Designing a minibinder against a Capnocytophaga Knr4/Smi1-like protein

A tryptophan, bulkiest of the amino acids, sits on a helix at this site, amid leucine, phenylalanine and several acidic side chains. The target is a Knr4/Smi1-like domain-containing protein from Capnocytophaga, possibly just one domain of it, and the binder is a helical minibinder of 91 residues. Every structure here, and every gain, loss or tie, is a computational estimate rather than a measurement.

Target sequence: MNTTAIWQEIITIIKNINPKIYQTLNPPATDAEIEQLENEIGITLPQSFKDYLKVFNGQQHNNYEHLMLGYNAFLSVDEIIKWWHIQMDLFADEEPIEHLVENKIQPVIWDKNWLPFTNYEGSAMLILDFNAGKNGTNGQVFTYFSGMDSEVDEIVIADSFAVFSQNLLSELQQNHYEIVDDVIVLDYFV

Starting binder: GYEEVVNKAKGYAEKLLELIKTGEFEGSEFEAQIVRRVSERVLEYIENGSFEELRKDETFNMILEKHLSLVVRNLKIPRSEVLGKFYEVMQ

The predicted pose of the binder on its target:
């Protein structure tokens, strides 16, 4: 199943679980919007991520009242660019964090090659990573949050956006989630 | 008044930076660096005369509120004191 079909099925499942969340999803991103994203952040996007954006362009989450999957608001192109700039402005050019060991993820607060595609209230994001550490894979997906120091064991949750998408659909189809206060809570994002 | 709020914000940011510099900050190294950058941003805006613009920045305020427990713990002041002084003039 290709990434377009995977995300079409994911949003169908979401519609069945909570139609209000489904109604927050934006129309597909245009080619111009995707090109703008690539130009603004200086990253060539994998085809799987472009295909995903062509299914829907993030959501209107109303200050995180509407969380698409887990504690994640899925960001539009404009919001991805906005949050990337916020993180670059606050944390760019920081030296490696002292005593943190490079493994799968660069030991810095922020890297210009980290694309945030989800957000929860400014402190947690899913990242598409194009500058993996020596034991990681470029294009990997990891969970960024304020406690992700060296004690965070395995925050890389997929080696590519395509794999992330496949795993996410599989978890939803196997009912590996719970509904807690209108949030679809999945262990996959932990 | 407003000048009192600005002076309090400055004092809080400076104290947090001192705790981080001396190794007395209660939190992880990652958390300390986040608080450092937030505190530095507050001081930059105060020096540029732009603190009111920062207080109205919803994205920055969201980041500040998410880390408020770290701020309260390290400054050893009530949560309501931080929120009250930071938002007192926004109305």
């Amino acid at each position: 199943m290709n990434t377009t079909a995977i995300w079409q099925e994911i949003i169908t499942i979401i519609k069945n679980i909570n139609p209000k969340i489904y109604q927050t999803l934006n129309p597909p991103a245009t080619d111009a919007e995707i090109e703008q994203l690539e130009n603004e952040i200086g990253i060539t996007l994998p085809q799987s991520f472009k295909d995903y954006l062509k299914v829907f362009n993030g959501q209107q989450h109303n200050n995180y009242e509407h969380l698409m999957l887990g504690y994640n608001a899925f960001l539009s192109v404009d919001e991805i660019i906005k949050w990337w700039h916020i993180q670059m402005d606050l944390f760019a050019d920081e030296e490696p964090i002292e005593h943190l060991v490079e493994n799968k993820i660069q030991p810095v607060i922020w890297d210009k090659n980290w694309l945030p595609f989800t957000n929860y209230e400014g402190s947690a994001m899913l990242i598409l990573d194009f500058n993996a550490g020596k034991n990681g894979t470029n294009g990997q997906v990891f969970t960024y949050f304020s406690g992700m120091d060296s004690e965070v064991d395995e925050i890389v949750i997929a080696d590519s956006f395509a794999v992330f998408s496949q795993n996410l659909l599989s978890e939803l189809q196997q009912n590996h989630y719970e509904i807690v206060d209108d949030v679809i809570v999945l262990d996959y994002f932990v | 008044g407003y000048e009192e709020v600005v002076n309090k914000a400055k004092g809080y940011a400076e104290k947090l930076l001192e705790l981080i510099k001396t190794g007395e900050f209660e939190g992880s190294e990652f958390e300390a660096q986040i608080v450092r950058r937030v505190s530095e941003r507050v001081l930059e805006y105060i020096e540029n005369g732009s603190f009111e613009e920062l207080r109205k920045d919803e994205t920055f305020n969201m980041i500040l509120e998410k880390h408020l427990s770290l701020v309260v713990r390290n400054l050893k002041i009530p949560r309501s004191e931080v929120l009250g002084k930071f938002y007192e003039v926004m109305q």

The starting design has no reliably modelled position on the target. Each candidate is made from the best design so far and compared with it.

Q: The first candidate is F30E, on the binder's second helix, where F30 has no contacts we can trust. What does a charge in place of the ring do?

A: It is predicted to be deleterious, and F30 stays. The binder still finds no reliable placement, so contacts cannot explain the result.

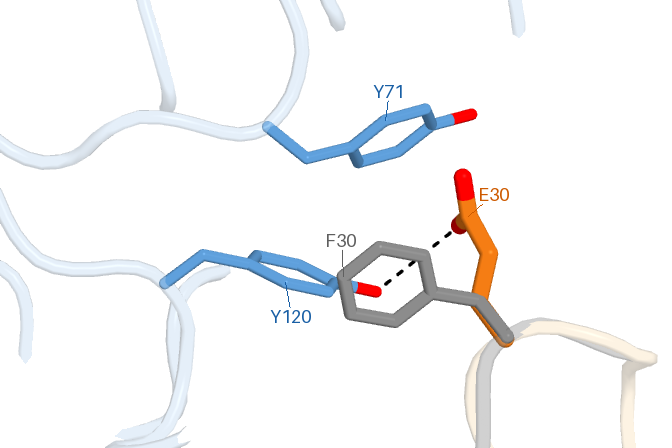
F30E near target Y71 and Y120, with the old binder overlaid on the new pose, the old side chain in gray, the new in orange and target residues in blue. Dashes in these pictures mark polar contacts in a single prediction; the description keeps to bonds found in a majority of the models.

Q: What about F30M + R55K, on the second and third helices, where neither old residue has dependable contacts?

A: Predicted binding is much stronger, and both edits are carried forward. The binder now settles, with M30 against target I97, I109, Y144, S146, M148 and D149, and its backbone hydrogen-bonded to D149. K55 makes no lasting contact. Flexible, nonpolar methionine plausibly suits this largely hydrophobic patch, though the edits are not tested separately.

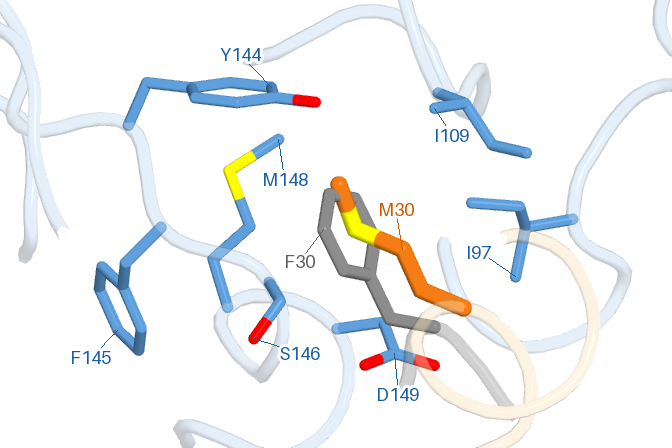
F30M among target I97, I109, Y144, S146, M148 and D149.

Q: Binder E29 rests on target I97 and H99 and hydrogen-bonds to H99, the E98 backbone and, through its own backbone, D149. It also lies near the like charge of E98. Binder L70, on the fourth helix, grazes target S146. How does E29R + L70M fare?

A: The pair is predicted to be strongly deleterious and is dropped. R29 keeps the D149 bond but trades H99 for the target backbone at E95 and P96, while M70 has no steady partner. Binder Q33 gains a bond to target E94, and binder R37 loses one to the target L90 backbone. The lost bonds may outweigh any relief of repulsion, but either edit could be responsible.

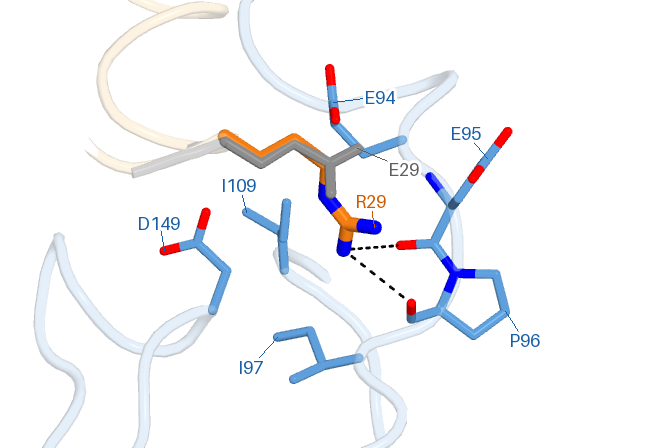
E29R near target E95, P96, I97 and D149, with the old binder overlaid on the new pose.

Q: Binder S28, in a loop, hydrogen-bonds to target D149, and nearby E31 leans on target S146 and G147. What follows from S28L + E31A?

A: Predicted binding is about the same, and neither edit is kept. L28 bonds to D149 through its backbone, and A31 still touches G147. As the binder shifts, its M30 leaves target S146 and M148 while its V38 and E65 reach target L90 and Y64, so gains may balance losses.

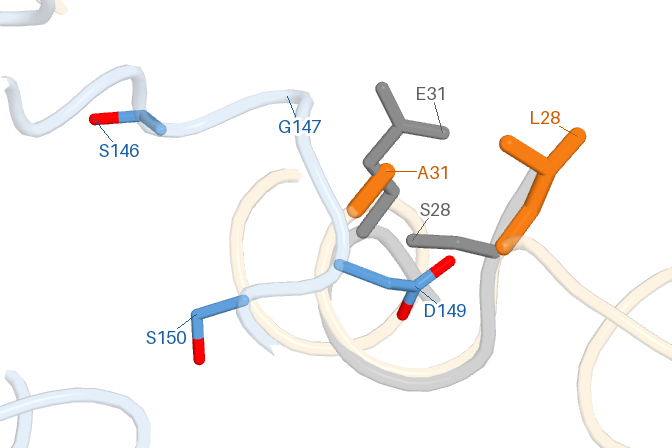
S28L + E31A beside target S146, G147 and D149.

Q: Binder M30 occupies the patch around target I97, I109 and M148. Further along its helix, R41 forms a salt bridge with target D89 and lies on L90. What does M30F + R41K do?

A: Predicted binding is much weaker, and both edits are discarded. The binder again has no reliable placement. That echoes the start, which also has F30, and suggests a rigid ring fits poorly, although R41K may contribute.

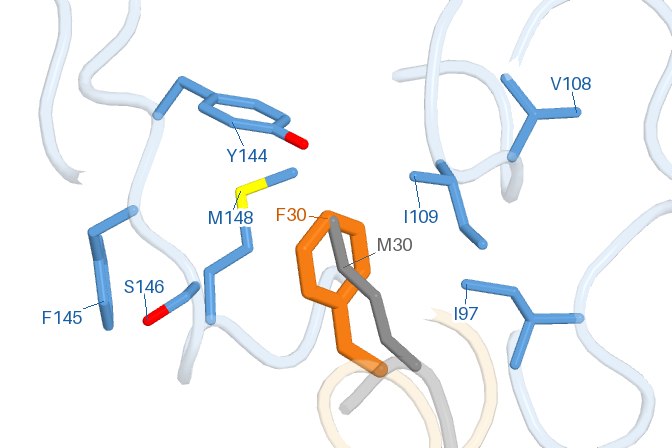
M30F with target I97, I109, Y144, S146 and M148.

Q: Binder I34, a helical turn beyond M30, nestles against target F91, I109 and S146. What happens with its isomer, in I34L?

A: This edit is predicted to be strongly beneficial and joins the best design so far. L34 has the same neighbours, but the binder moves. Its V38 meets target L90 and its E65 engages target Y64 and E121, while its S28 and E29 release target D149. Leucine generally favors helices and may seat this one better, but the local contacts do not explain the size of the gain.

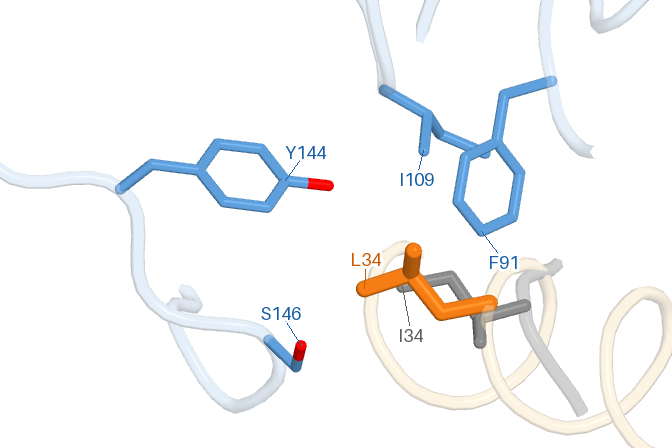
I34L against target F91, I109, Y144 and S146.

Q: Binder R36, on the same helix, makes a salt bridge with target E94. What is the effect of R36M?

A: It is predicted to be neutral, and R36 stays. M36 has no lasting partner, and binder Q33 and V38 slip off target I109 and L90. The bridge appears dispensable, perhaps because binder R37 also pairs with E94.

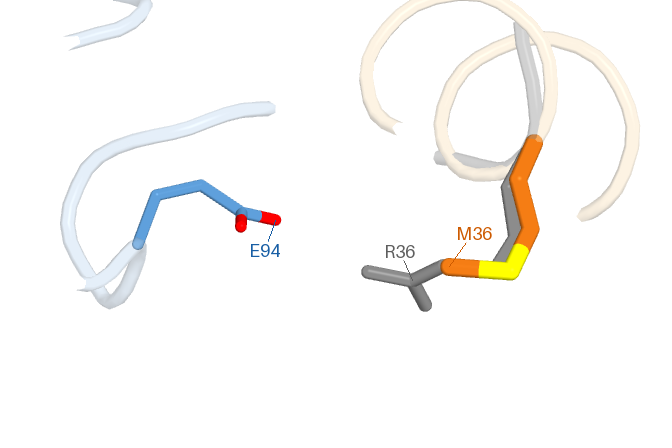
R36M beside target E94.

Q: Binder E29 now just hydrogen-bonds to target H99. How does E29L compare?

A: Predicted binding is far weaker, so glutamate remains. L29 lies on target I109, and the shifted binder gains contacts through T59, but its M30, L34 and V38 lose target I97, S146 and L90, respectively. The H99 bond, missing with arginine too, may help align the helix.

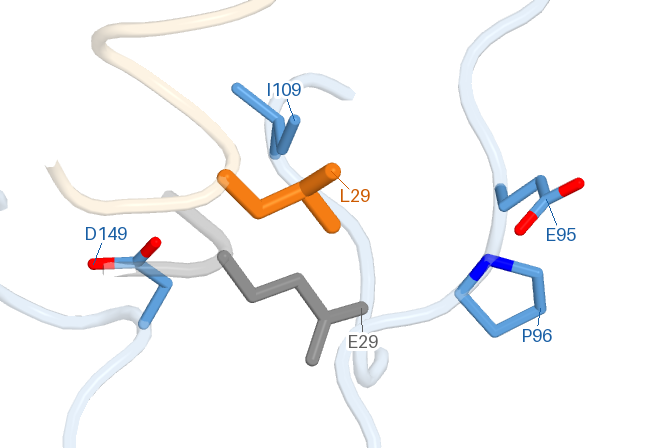
E29L near target E95, P96, I109 and D149, with the old binder overlaid on the new pose.

Q: Binder R37 hydrogen-bonds to the target L90 backbone, lies along F91 and E94, and forms a salt bridge with E94. What does reversing its charge with R37E do?

A: The edit is predicted to be highly deleterious and is set aside. E37 only rests on L90, and the binder moves, pulling its E29 from target H99 and its M30 from target I97 and M148. Glutamate cannot donate the backbone bond and probably repels E94.

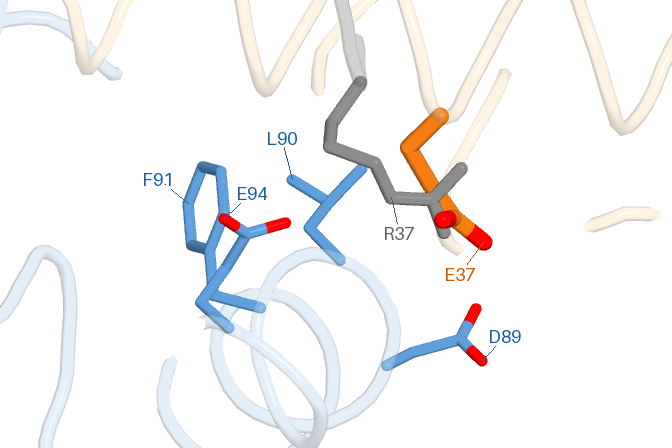
R37E facing target D89, L90, F91 and E94.

Q: And R37V, which puts a small nonpolar group where arginine meets target L90, F91 and E94?

A: Predicted binding falls sharply, and the edit is not kept. V37 only brushes L90 and E94. In the altered pose, binder V38 and R41 lose target L90, and binder L34 loses target S146. Valine likely lacks both the reach and the polar tip needed.

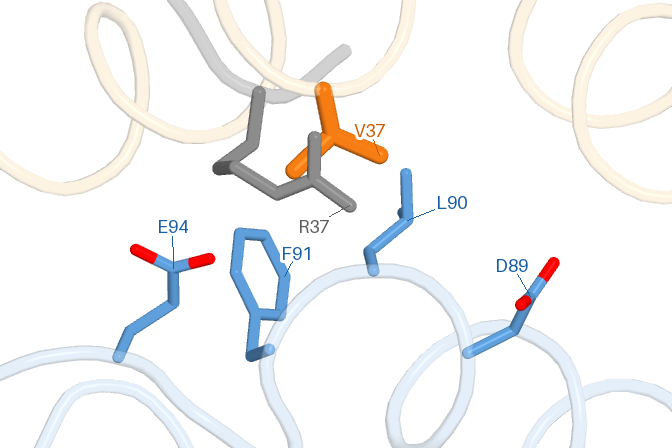
R37V with target D89, L90, F91 and E94.

Q: Binder L34 touches target F91, I109 and S146, and binder L83, on the fifth helix, touches target E121. What comes of L34T + L83G?

A: Together they are predicted to be neutral, and both leucines stay. T34 keeps F91 and S146 but not I109, and G83 has no steady contact. Binder E29 reaches target I97, and binder M30 and E31 engage target S146, which may compensate.

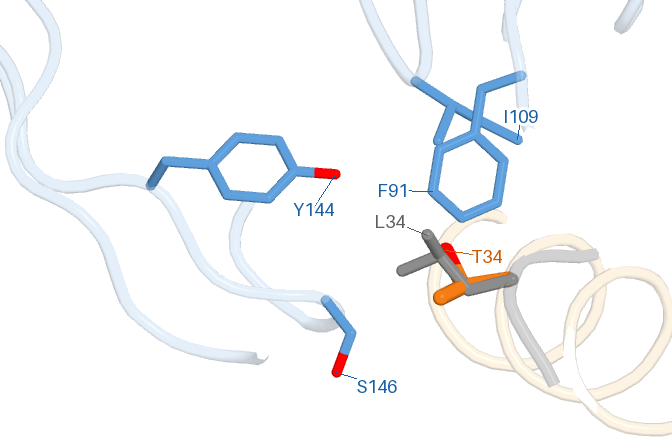
L34T near target F91, I109, Y144 and S146.

Q: R37M offers a long, uncharged chain where binder R37 lies along target F91 and bonds to L90 and E94. What is the result?

A: Predicted binding is much weaker, and arginine is retained. The model can no longer place the binder with confidence. Length alone seems insufficient without arginine's charge and hydrogen bonds.

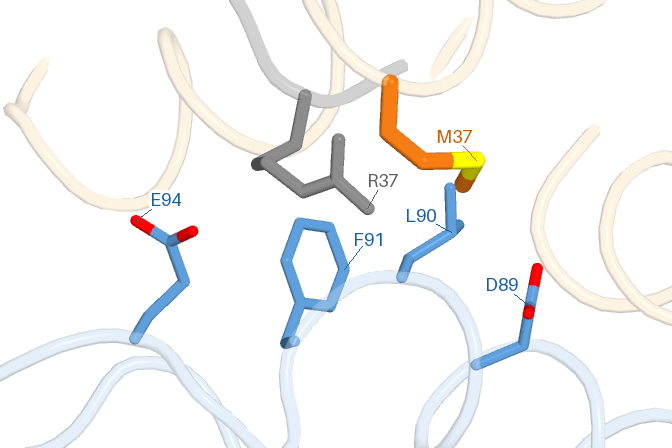
R37M laid onto the earlier design's pose, near target D89, L90, F91 and E94.

Q: On the fourth helix, binder K66 touches target L90 and G122 and hydrogen-bonds to Q87 and the G122 backbone. Binder L34 still meets target F91, I109 and S146. How does L34I + K66R do?

A: Predicted binding is essentially unchanged, and neither edit is adopted. I34 keeps the same partners, while R66 holds G122 but loses Q87 and L90. Binder S69 switches its hydrogen bond from target S123 to the E121 backbone. Given leucine's earlier advantage, K66R may offset a loss at position 34, but the contacts do not settle this.

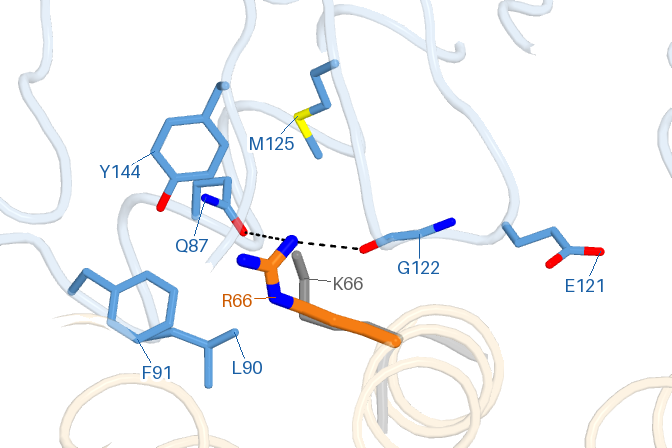
K66R among target Q87, L90, E121 and G122.

Q: R37Q places a neutral amide where binder R37 bonds to target E94 and the L90 backbone. What happens?

A: It is predicted to be strongly deleterious and is left behind. Q37 touches L90 and hydrogen-bonds to E94, but the salt bridge and backbone bond are gone. The binder shifts, its E29 leaving target H99 and its M30 leaving target I97 and M148. Taken together, the substitutions at 37 suggest that reach, positive charge and hydrogen bonding are wanted in one side chain.

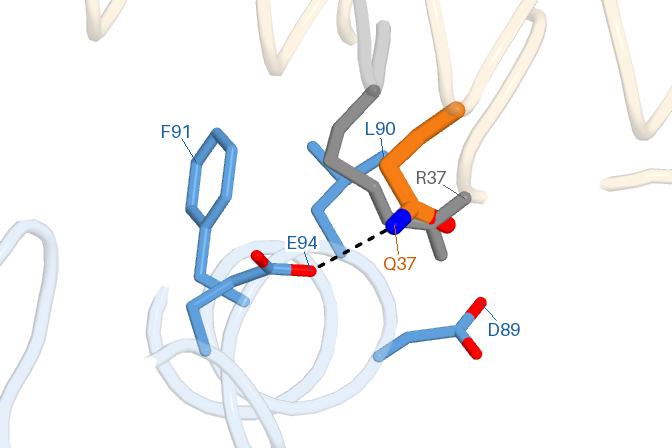
R37Q beside target D89, L90, F91 and E94.

Q: Binder E58, on the fourth helix, lies against target K82 in a salt bridge, and binder R79, on the fifth, pairs with target E121. What does E58A + R79P do?

A: Predicted binding is far weaker, and both edits are dropped. No dependable pose remains. Neither new residue can form a salt bridge, and proline may disturb its helix, but the causes cannot be separated.

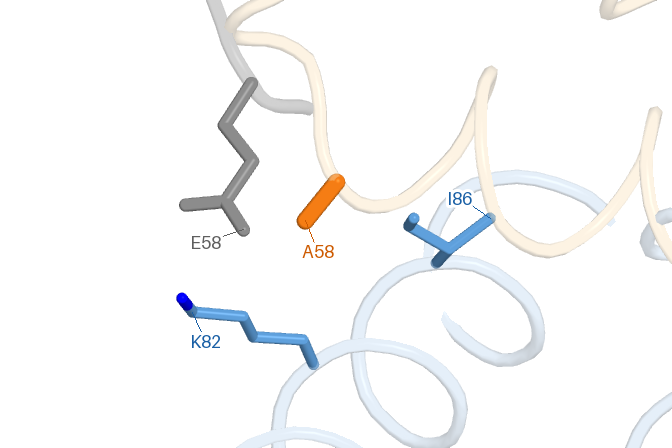
E58A laid onto the earlier design's pose, near target K82 and I86.

The best design overall carries F30M + R55K + I34L. Its predicted binding is much stronger than the start's, and its interface is modelled with confidence.

Final binder: GYEEVVNKAKGYAEKLLELIKTGEFEGSEMEAQLVRRVSERVLEYIENGSFEELKKDETFNMILEKHLSLVVRNLKIPRSEVLGKFYEVMQ

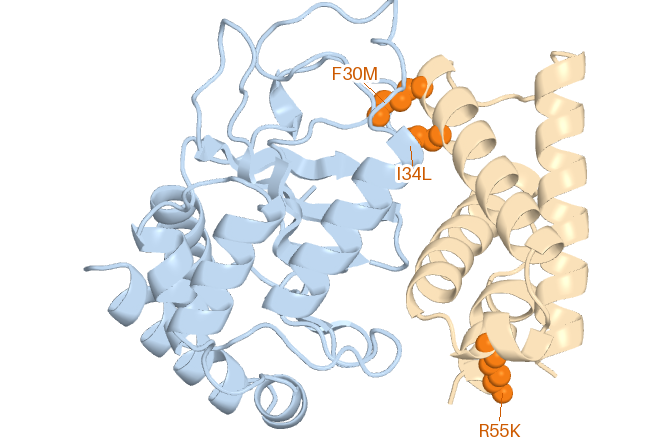
The final complex, with the target in pale blue, the binder in pale orange and side chains that differ from the start as orange spheres.

What does this target want? The predictions favor a second helix with flexible, nonpolar M30 against target I97, I109 and M148, and L34 against target F91 and I109, although threonine and isoleucine at 34 are tolerated alongside other edits. The clearest preferences are for binder R37, bonding to target E94 and the L90 backbone, and binder E29, bonding to target H99. Binder R36 appears replaceable.

The modelled interface also rests on binder M62 against target K82, W83 and I86, and binder K66 bonding to target Q87 and G122. Binder R41, E58 and R79 form salt bridges with target D89, K82 and E121, respectively. None of these positions is tested alone, so keeping them is the cautious choice.

The predictions argue against acidic, nonpolar or amide replacements at binder position 37, leucine at 29 and glutamate at 30. Less directly, they also disfavor phenylalanine at 30, arginine at 29 and proline at 79.